Fitting a nanobody to a Methylococcales toxin

How does a binder grip a surface where oily and charged groups lie side by side? This site on a toxin from Methylococcales spreads across helix, strand and loop, mixing aromatic rings and leucines with lysines and acidic side chains. Covering nonpolar surface is generally favorable, while taking water away from a charge has a cost, and a binder here must reckon with both.

The target sequence is: MPQYKFTGQAEGDLDAIVEYTLENWGQSQAAKYIDGLEALLENLTHAPSLGLNQDTVFKDLLSFPYAIHVVYYVETADGITVIRILHKRTDTKRHISVTQKMQ

Our starting nanobody is: QVQLQESGGGLVQAGGSLRLSCAGSGRTGSILMVAWFRQAPGKEREFVSSIFLPGGSTVYRDSVKGRFTIARDNAANAVYLQMNSLKPEDTAVYYCAAFDDSTRRFYWGQGTQVTVSS

A model of the two together, with the target as the first chain:
Amino acid sequence: MPQYKFTGQAEGDLDAIVEYTLENWGQSQAAKYIDGLEALLENLTHAPSLGLNQDTVFKDLLSFPYAIHVVYYVETADGITVIRILHKRTDTKRHISVTQKMQ
Amino acid sequence: QVQLQESGGGLVQAGGSLRLSCAGSGRTGSILMVAWFRQAPGKEREFVSSIFLPGGSTVYRDSVKGRFTIARDNAANAVYLQMNSLKPEDTAVYYCAAFDDSTRRFYWGQGTQVTVSS
């Protein structure tokens, strides 16, 4: 069955997004935002090619916007691996090259 | 469940304009995002633009920035894509998709053909 997985850095990104949204938007709006983000990831798992090609950052990288964030991911045999979830104004090349290492 | 219907496609000469509309019916109150995709013959479907309905944040693929505008039409319960300065490369079937937070699914329209002649 298709599934999505996070790198360690993507898990940290999600944690930071939870903290940011709780602090700035309150629990109700934060929960909606996170639930929607997780549901989006499930949909990308079934249709990875919906993402924008980001080969200029590294080969086979895809991205998909979600409000003020952008999900960066790669297709795998079992679905997708989320590499990073960055704010839409973040310098992508600086922040993604570190996650190419496993861990 | 939400149902989507695209309209506004057609044949236009290069440099012209078209306005696509994605009208929603059924349960639309939990839609978080509407996106436009397009697919040319023999190519993969590609993202064009999106609007996140809370707050109105918009995103565009680079090749359409400055030419296309996505916006919500509050009166019509619809999202439109205004396409200006059209190029032959924009020729495709255009699909709208709505992301429903309550069902956790994308719902897709049937598509509308856009053909740009040189």

Residues are numbered sequentially along each chain, without an antibody numbering scheme. Every structure and effect on binding here is a computed estimate, plausible perhaps, but unmeasured. Each variant is compared with the current lead, which at first is the starting nanobody.

Take leucine in place of Gly55 together with isoleucine in place of Ser57, both in the binder's CDR2 loop. Gly55 has no lasting contact, while Ser57 hydrogen-bonds to the target's Lys88 and Ala67 backbone. Is this variant a weaker or stronger partner?

Stronger, the prediction says, and it becomes the current lead. Leu55 rests on target Trp25 and Gln29, and Ile57 on Trp25, Ala67 and Ile68. Nonpolar contact probably outweighs the lost hydrogen bonds, but contacts also shift elsewhere, and neither edit can claim the credit alone.

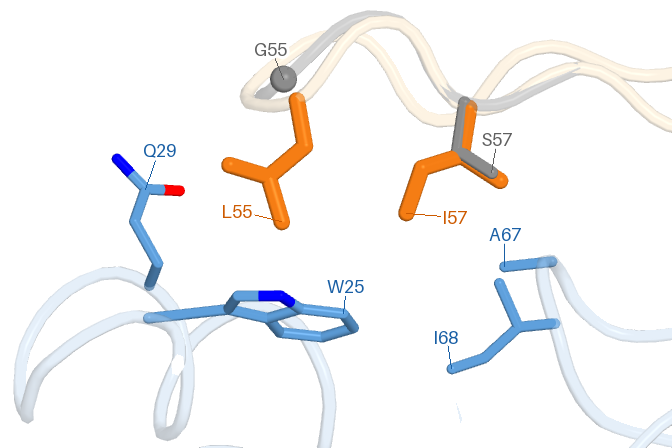
Leucine in place of Gly55 and isoleucine in place of Ser57 near target Trp25, Gln29, Ala67 and Ile68, with the old binder laid onto the new pose, old side chains gray, new ones orange and target residues blue. Only one of the repeated predictions is pictured each time, with dashes for its possible hydrogen bonds; only those that persist from model to model count as bonds in the text.

In CDR3, the binder's Phe99 lies against Gly36 and Ala39 of a target helix. If we put arginine in its place, should we expect improvement?

No, expect a decline. The variant cannot be placed reliably on the target, but a charged group seems ill suited to a patch whose small residues offer no countercharge.

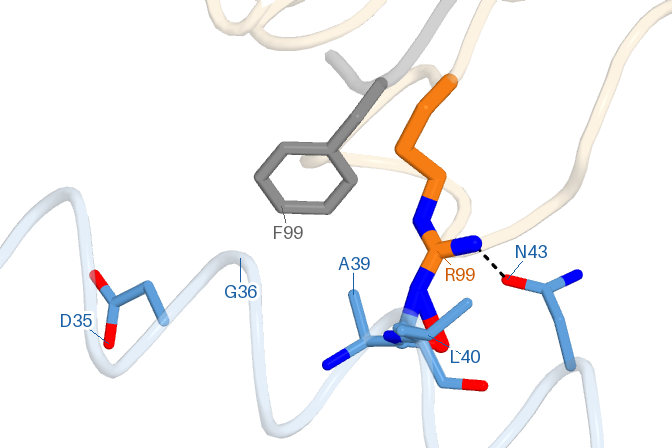
Arginine in place of Phe99, near target Asp35, Gly36, Ala39 and Leu40.

The binder's Ile57 touches target Trp25, Ala67 and Ile68. Does glycine in its place raise binding?

It doesn't; predicted binding falls sharply, and no dependable bound arrangement emerges. Glycine removes the side chain and loosens the backbone, so the isoleucine presumably supplies useful packing, steadiness or both.

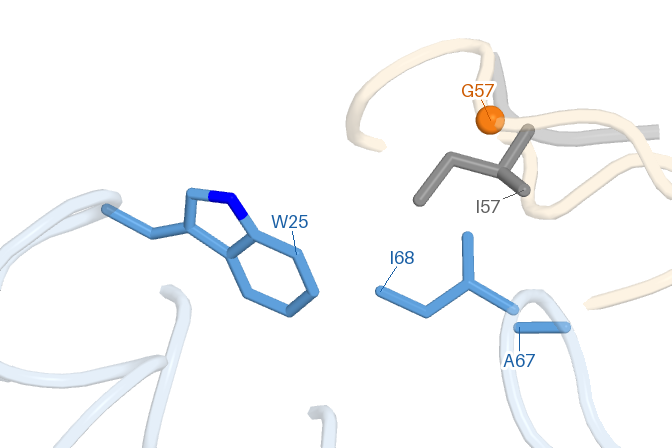
Glycine in place of Ile57, near target Trp25, Ala67 and Ile68.

Now pair tyrosine in place of that same Ile57 with serine in place of Pro54, a CDR2 residue that leans on target Lys32. How does binding change?

It is predicted to erode badly, leaving the binder's position uncertain. Tyrosine may be too bulky, or serine may relax a loop that proline holds in shape. This variant cannot separate the two.

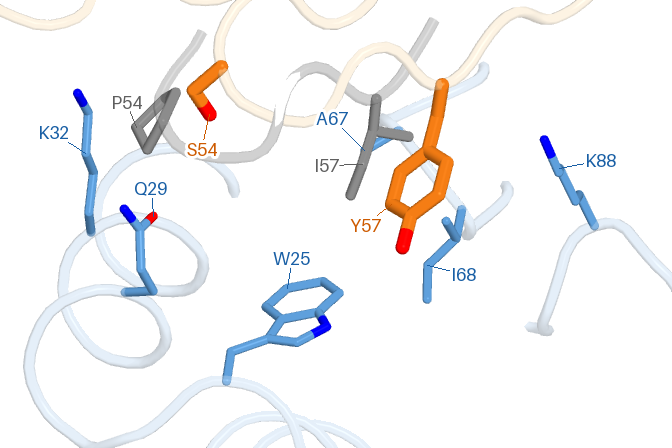
Serine in place of Pro54 and tyrosine in place of Ile57, near target Trp25, Lys32, Ala67 and Ile68.

Consider glutamine in place of Pro54 with methionine in place of Val59. The proline meets target Lys32, and the valine, also in CDR2, meets Pro65 and Ala67. Do we get a weaker or stronger partner?

Weaker, by the computation. With no trustworthy picture of the new contacts, we cannot tell from this pair which edit is responsible.

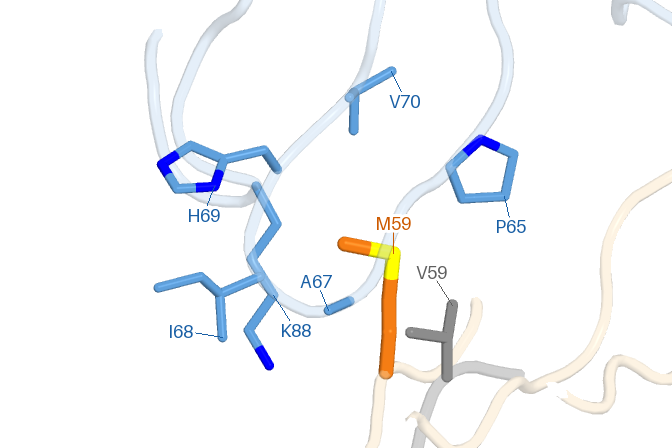
Methionine in place of Val59, near target Pro65, Ala67, Ile68 and Lys88.

In CDR1, the binder's Leu32 touches the target's Lys32, which happens to share its number. Should tyrosine in place of Leu32 improve the binder?

No, expect no meaningful change, so leucine stays. The tyrosine reaches target Gly36 and Tyr66 and hydrogen-bonds to the Gly36 backbone, while binder Arg45 picks up target Leu50. However, the binder's Ile57 loses Ala67 and its Val59 loses Pro65, so gains and losses may cancel.

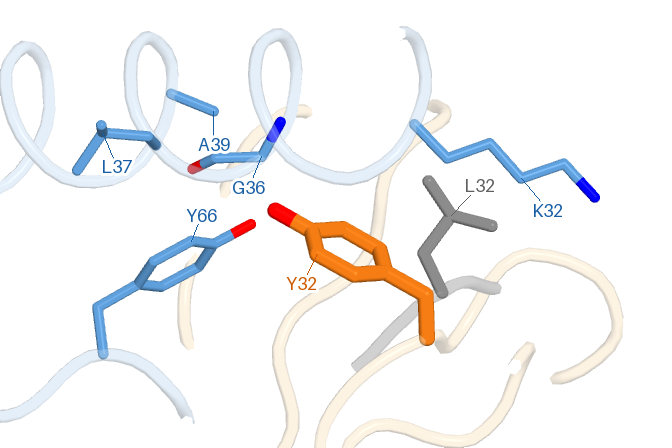
Tyrosine in place of Leu32, near target Lys32, Gly36 and Tyr66.

Return to the binder's Pro54, resting against target Lys32. Does glutamine in its place, with no other edit, raise binding?

It doesn't; it lowers predicted binding, and the complex is poorly defined. This edit is therefore costly even without methionine at 59, perhaps because the loop loses the restraint of the proline ring.

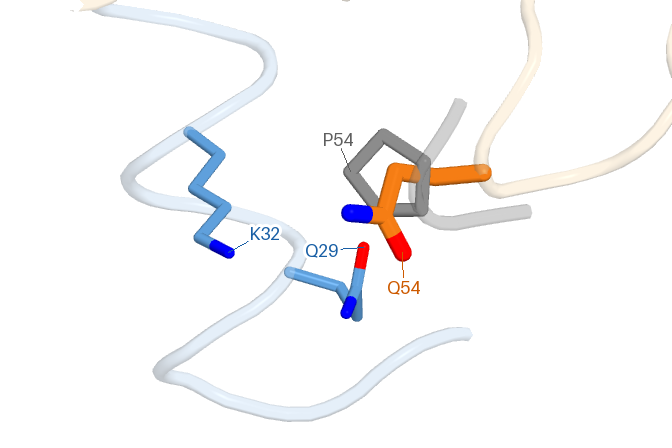
Glutamine in place of Pro54, near target Gln29 and Lys32.

Nearby in CDR2, Phe52 sits against the target's Tyr33. What does proline in place of Phe52 do to binding?

It erodes it severely in the prediction, with no clear docking arrangement. Proline removes an aromatic ring and constrains the backbone in a new place, and either could do the damage.

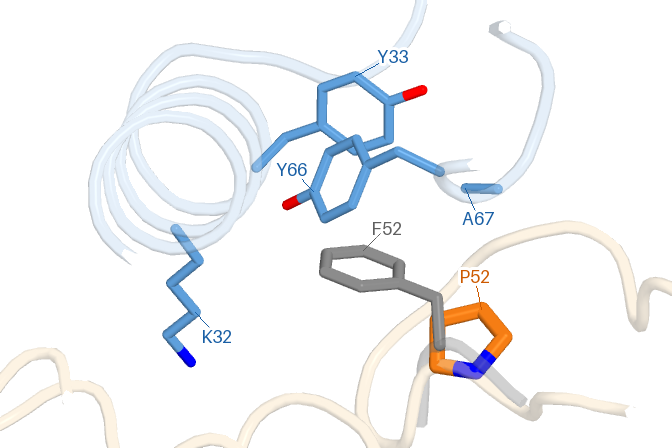
Proline in place of Phe52, laid onto the earlier pose near target Tyr33, Tyr66 and Ala67.

Suppose we put lysine in place of the binder's Leu32, which contacts target Lys32. Is that a weaker or stronger partner?

Far weaker, it appears from the modelling. The new contacts are unresolved, though bringing one positive charge toward another is a likely source of trouble.

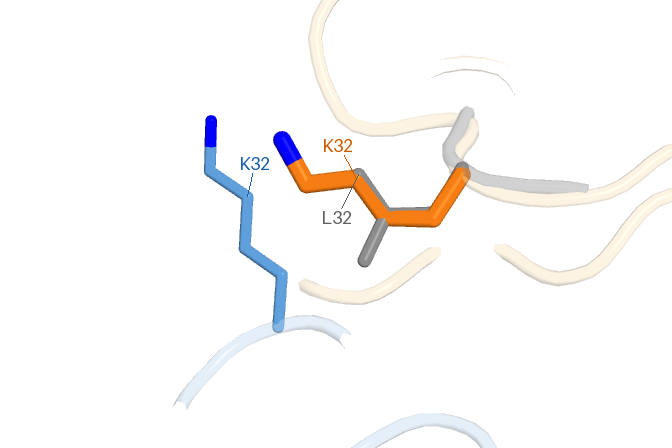
Lysine in place of Leu32, laid onto the earlier pose near target Lys32.

Threonine in place of the binder's Phe52 swaps the ring beside target Tyr33 for a small, branched, polar side chain. Should we expect improvement?

No, expect a steep decline, with no settled placement on the target. Threonine lacks proline's backbone restriction, so losing the large nonpolar ring looks like the shared cause.

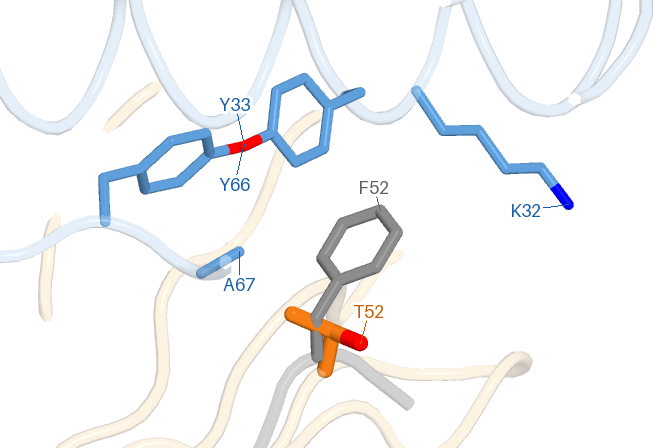
Threonine in place of Phe52, laid onto the earlier pose near target Tyr33, Tyr66 and Ala67.

In CDR3, the binder's Asp101 lies close to the target's Asp35, and both are negative. Does histidine in place of Asp101 raise binding?

It doesn't; predicted binding is flat, and the edit is left behind. Histidine settles against Asp35, but removing the like charge is apparently not sufficient in itself.

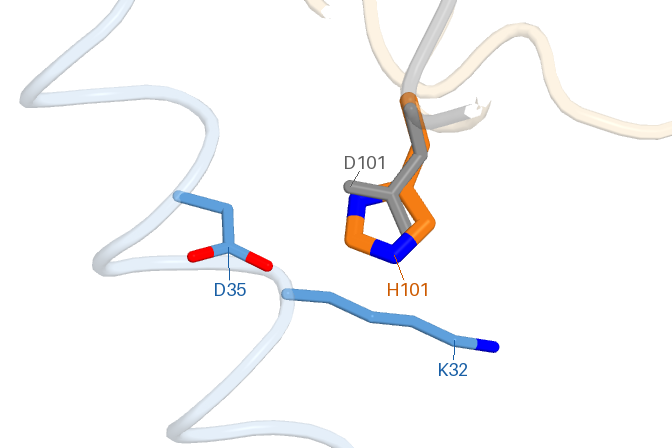
Histidine in place of Asp101, near target Lys32 and Asp35.

Methionine is sizeable, nonpolar and flexible. How does it change binding in place of the binder's Phe52, the neighbor of target Tyr33?

It erodes computed binding, though less than proline or threonine does. The geometry is again uncertain, but the series suggests that nonpolar bulk does part of the job and a flat aromatic ring does it better.

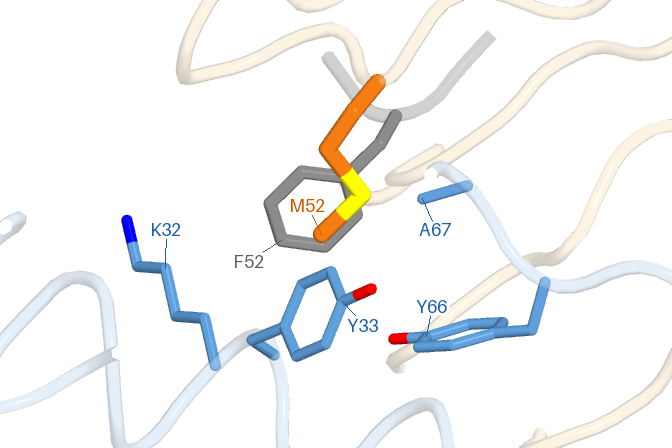
Methionine in place of Phe52, near target Tyr33, Tyr66 and Ala67.

Valine in place of the binder's Pro54 puts another compact hydrocarbon where proline meets target Lys32. Is this variant weaker or stronger?

Weaker, as modelled, and its fit cannot be pinned down. Since polar glutamine and nonpolar valine both fall short, proline's particular shape probably matters.

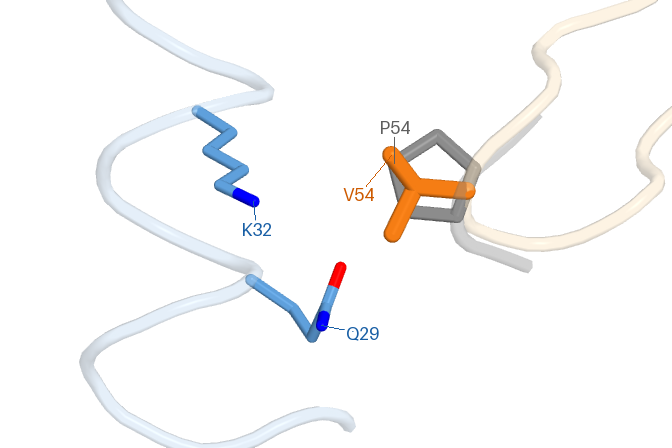
Valine in place of Pro54, near target Gln29 and Lys32.

If we introduce glutamine in place of Asp101, the binder's acid close to target Asp35, should we expect improvement?

Yes, improvement is expected, and this variant becomes the current lead. Gln101 hydrogen-bonds to Asp35. Histidine also removes the negative charge but shows no such bond, so a well-placed donor plausibly makes the difference.

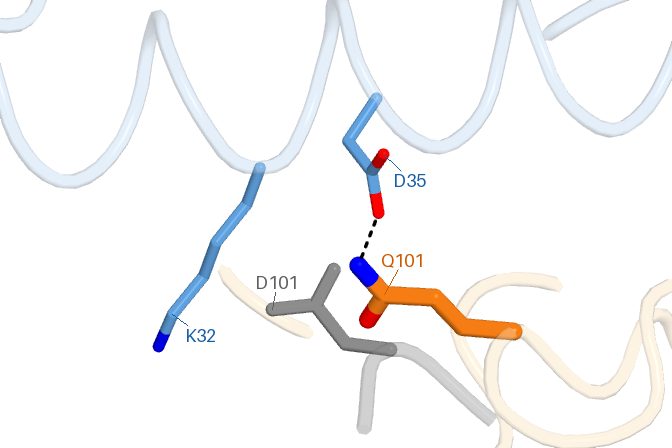
Glutamine in place of Asp101, near target Lys32 and Asp35.

Further along CDR3, Phe106 lies on the target's Leu40 and Asn43. Does leucine in place of Phe106 raise binding?

It does, by a large predicted margin, and the edit joins the current lead. Leu106 touches target Phe64, and its backbone hydrogen-bonds to Asn43. The smaller side chain may let the loop seat more comfortably, although the bond from Gln101 to Asp35 is absent in this structure.

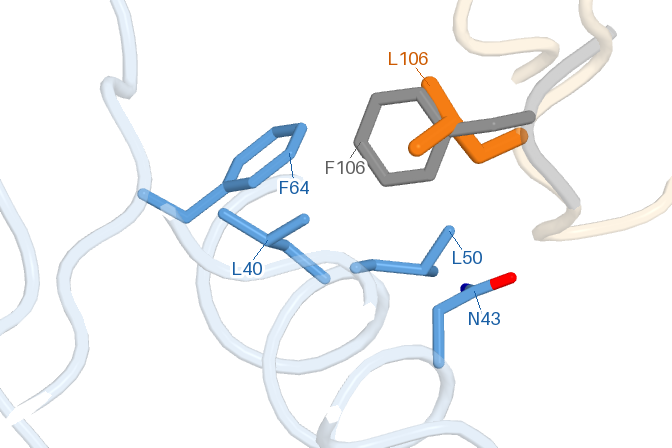
Leucine in place of Phe106, near target Leu40, Asn43, Leu50 and Phe64.

The binder's Leu32 now only grazes target Lys32, Gly36 and Tyr66. How does aspartate in its place change binding?

It erodes predicted binding. Asp32 finds no lasting partner despite the nearby lysine, and binder Pro54 loses its contact with that lysine. With tyrosine tolerated and both charges disfavored, this position seems to prefer an uncharged side chain.

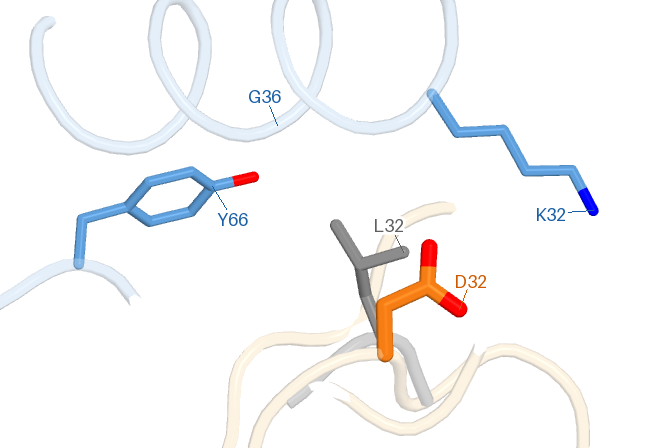
Aspartate in place of Leu32, near target Lys32, Gly36 and Tyr66.

In CDR2, take aspartate in place of Pro54 and phenylalanine in place of Leu55. The proline contacts target Lys32, and the leucine covers Trp25 and Gln29. Is the result a weaker or stronger partner?

Much weaker, the prediction says. Asp54 holds on to nothing, Phe55 merely brushes Gln29, and contacts rearrange elsewhere. Losing the proline and the leucine's fit against Trp25 could both contribute, in unknown shares.

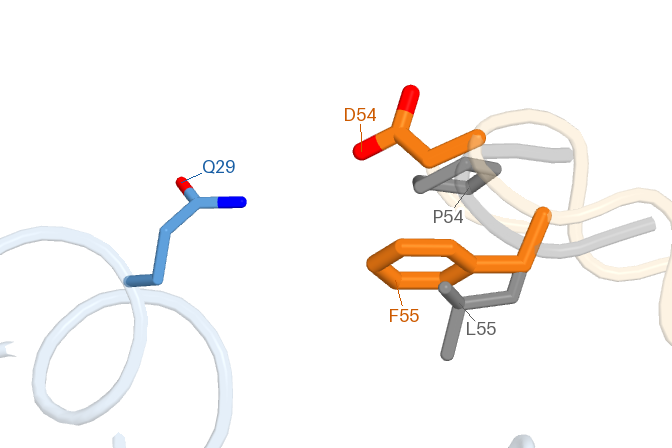
Aspartate in place of Pro54 and phenylalanine in place of Leu55 near target Gln29, with the old binder laid onto the new pose.

The binder's Phe99 still rests on target Gly36 and Ala39. With leucine in its place, should we expect improvement?

Yes, expect a gain, and the edit is kept. Leu99 retains Gly36 and reaches Leu40 and Tyr66, while binder Arg45 gains a hydrogen bond to the target's Gly51 backbone. Set beside the arginine result, this suggests a nonpolar patch that a branched chain fits better than a broad ring.

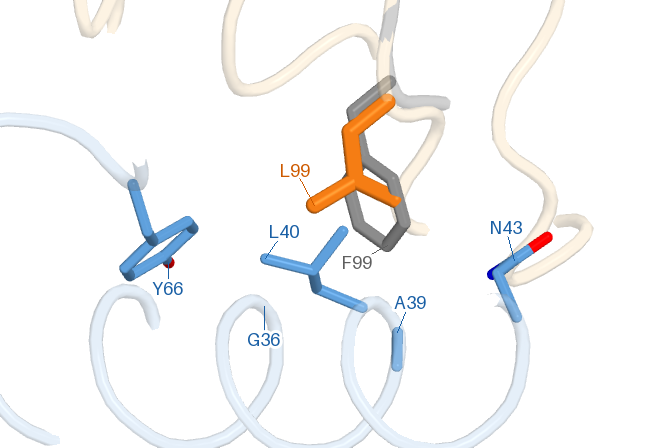
Leucine in place of Phe99, near target Gly36, Ala39, Leu40 and Tyr66.

That variant is the best overall, carrying Leu55, Ile57, Leu99, Gln101 and Leu106. It is predicted to bind far better than the starting nanobody, and its interface is modelled with confidence.

Its sequence is: QVQLQESGGGLVQAGGSLRLSCAGSGRTGSILMVAWFRQAPGKEREFVSSIFLPLGITVYRDSVKGRFTIARDNAANAVYLQMNSLKPEDTAVYYCAALDQSTRRLYWGQGTQVTVSS

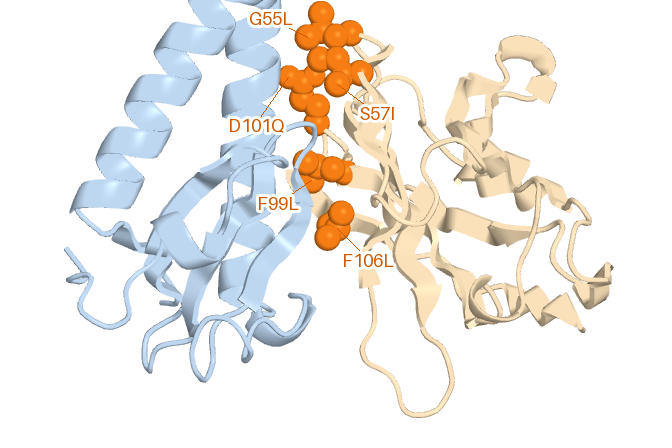
The whole final complex, with the target pale blue, the binder pale orange and side chains that differ from the start as orange spheres.

So what does this target want from a binder? In CDR2, the predictions favor an aromatic ring at 52 against target Tyr33, proline at 54 beside Lys32, and branched nonpolar side chains at 55 and 57 over Trp25. In CDR3, they favor leucine over phenylalanine both at 99, against target Gly36, Leu40 and Tyr66, and at 106, against Asn43 and Phe64. At 101 they favor a neutral donor, glutamine, whose hydrogen bond to target Asp35 is present again in the final complex.

Some unedited binder residues also carry the modelled interface, though their preferences are untested. Arg104 forms salt bridges with target Asp35 and Glu42, and the framework's Phe37, Phe47 and Trp108 cover the target's patch of Leu50, Leu52, Phe64 and Pro65.

The predictions disfavor either charge at binder position 32, arginine at 99, glycine at 57, and giving up Phe52 or Pro54. Overall, they favor keeping CDR2's shape, matching nonpolar side chains to the space available, and offering the target's Asp35 a hydrogen bond.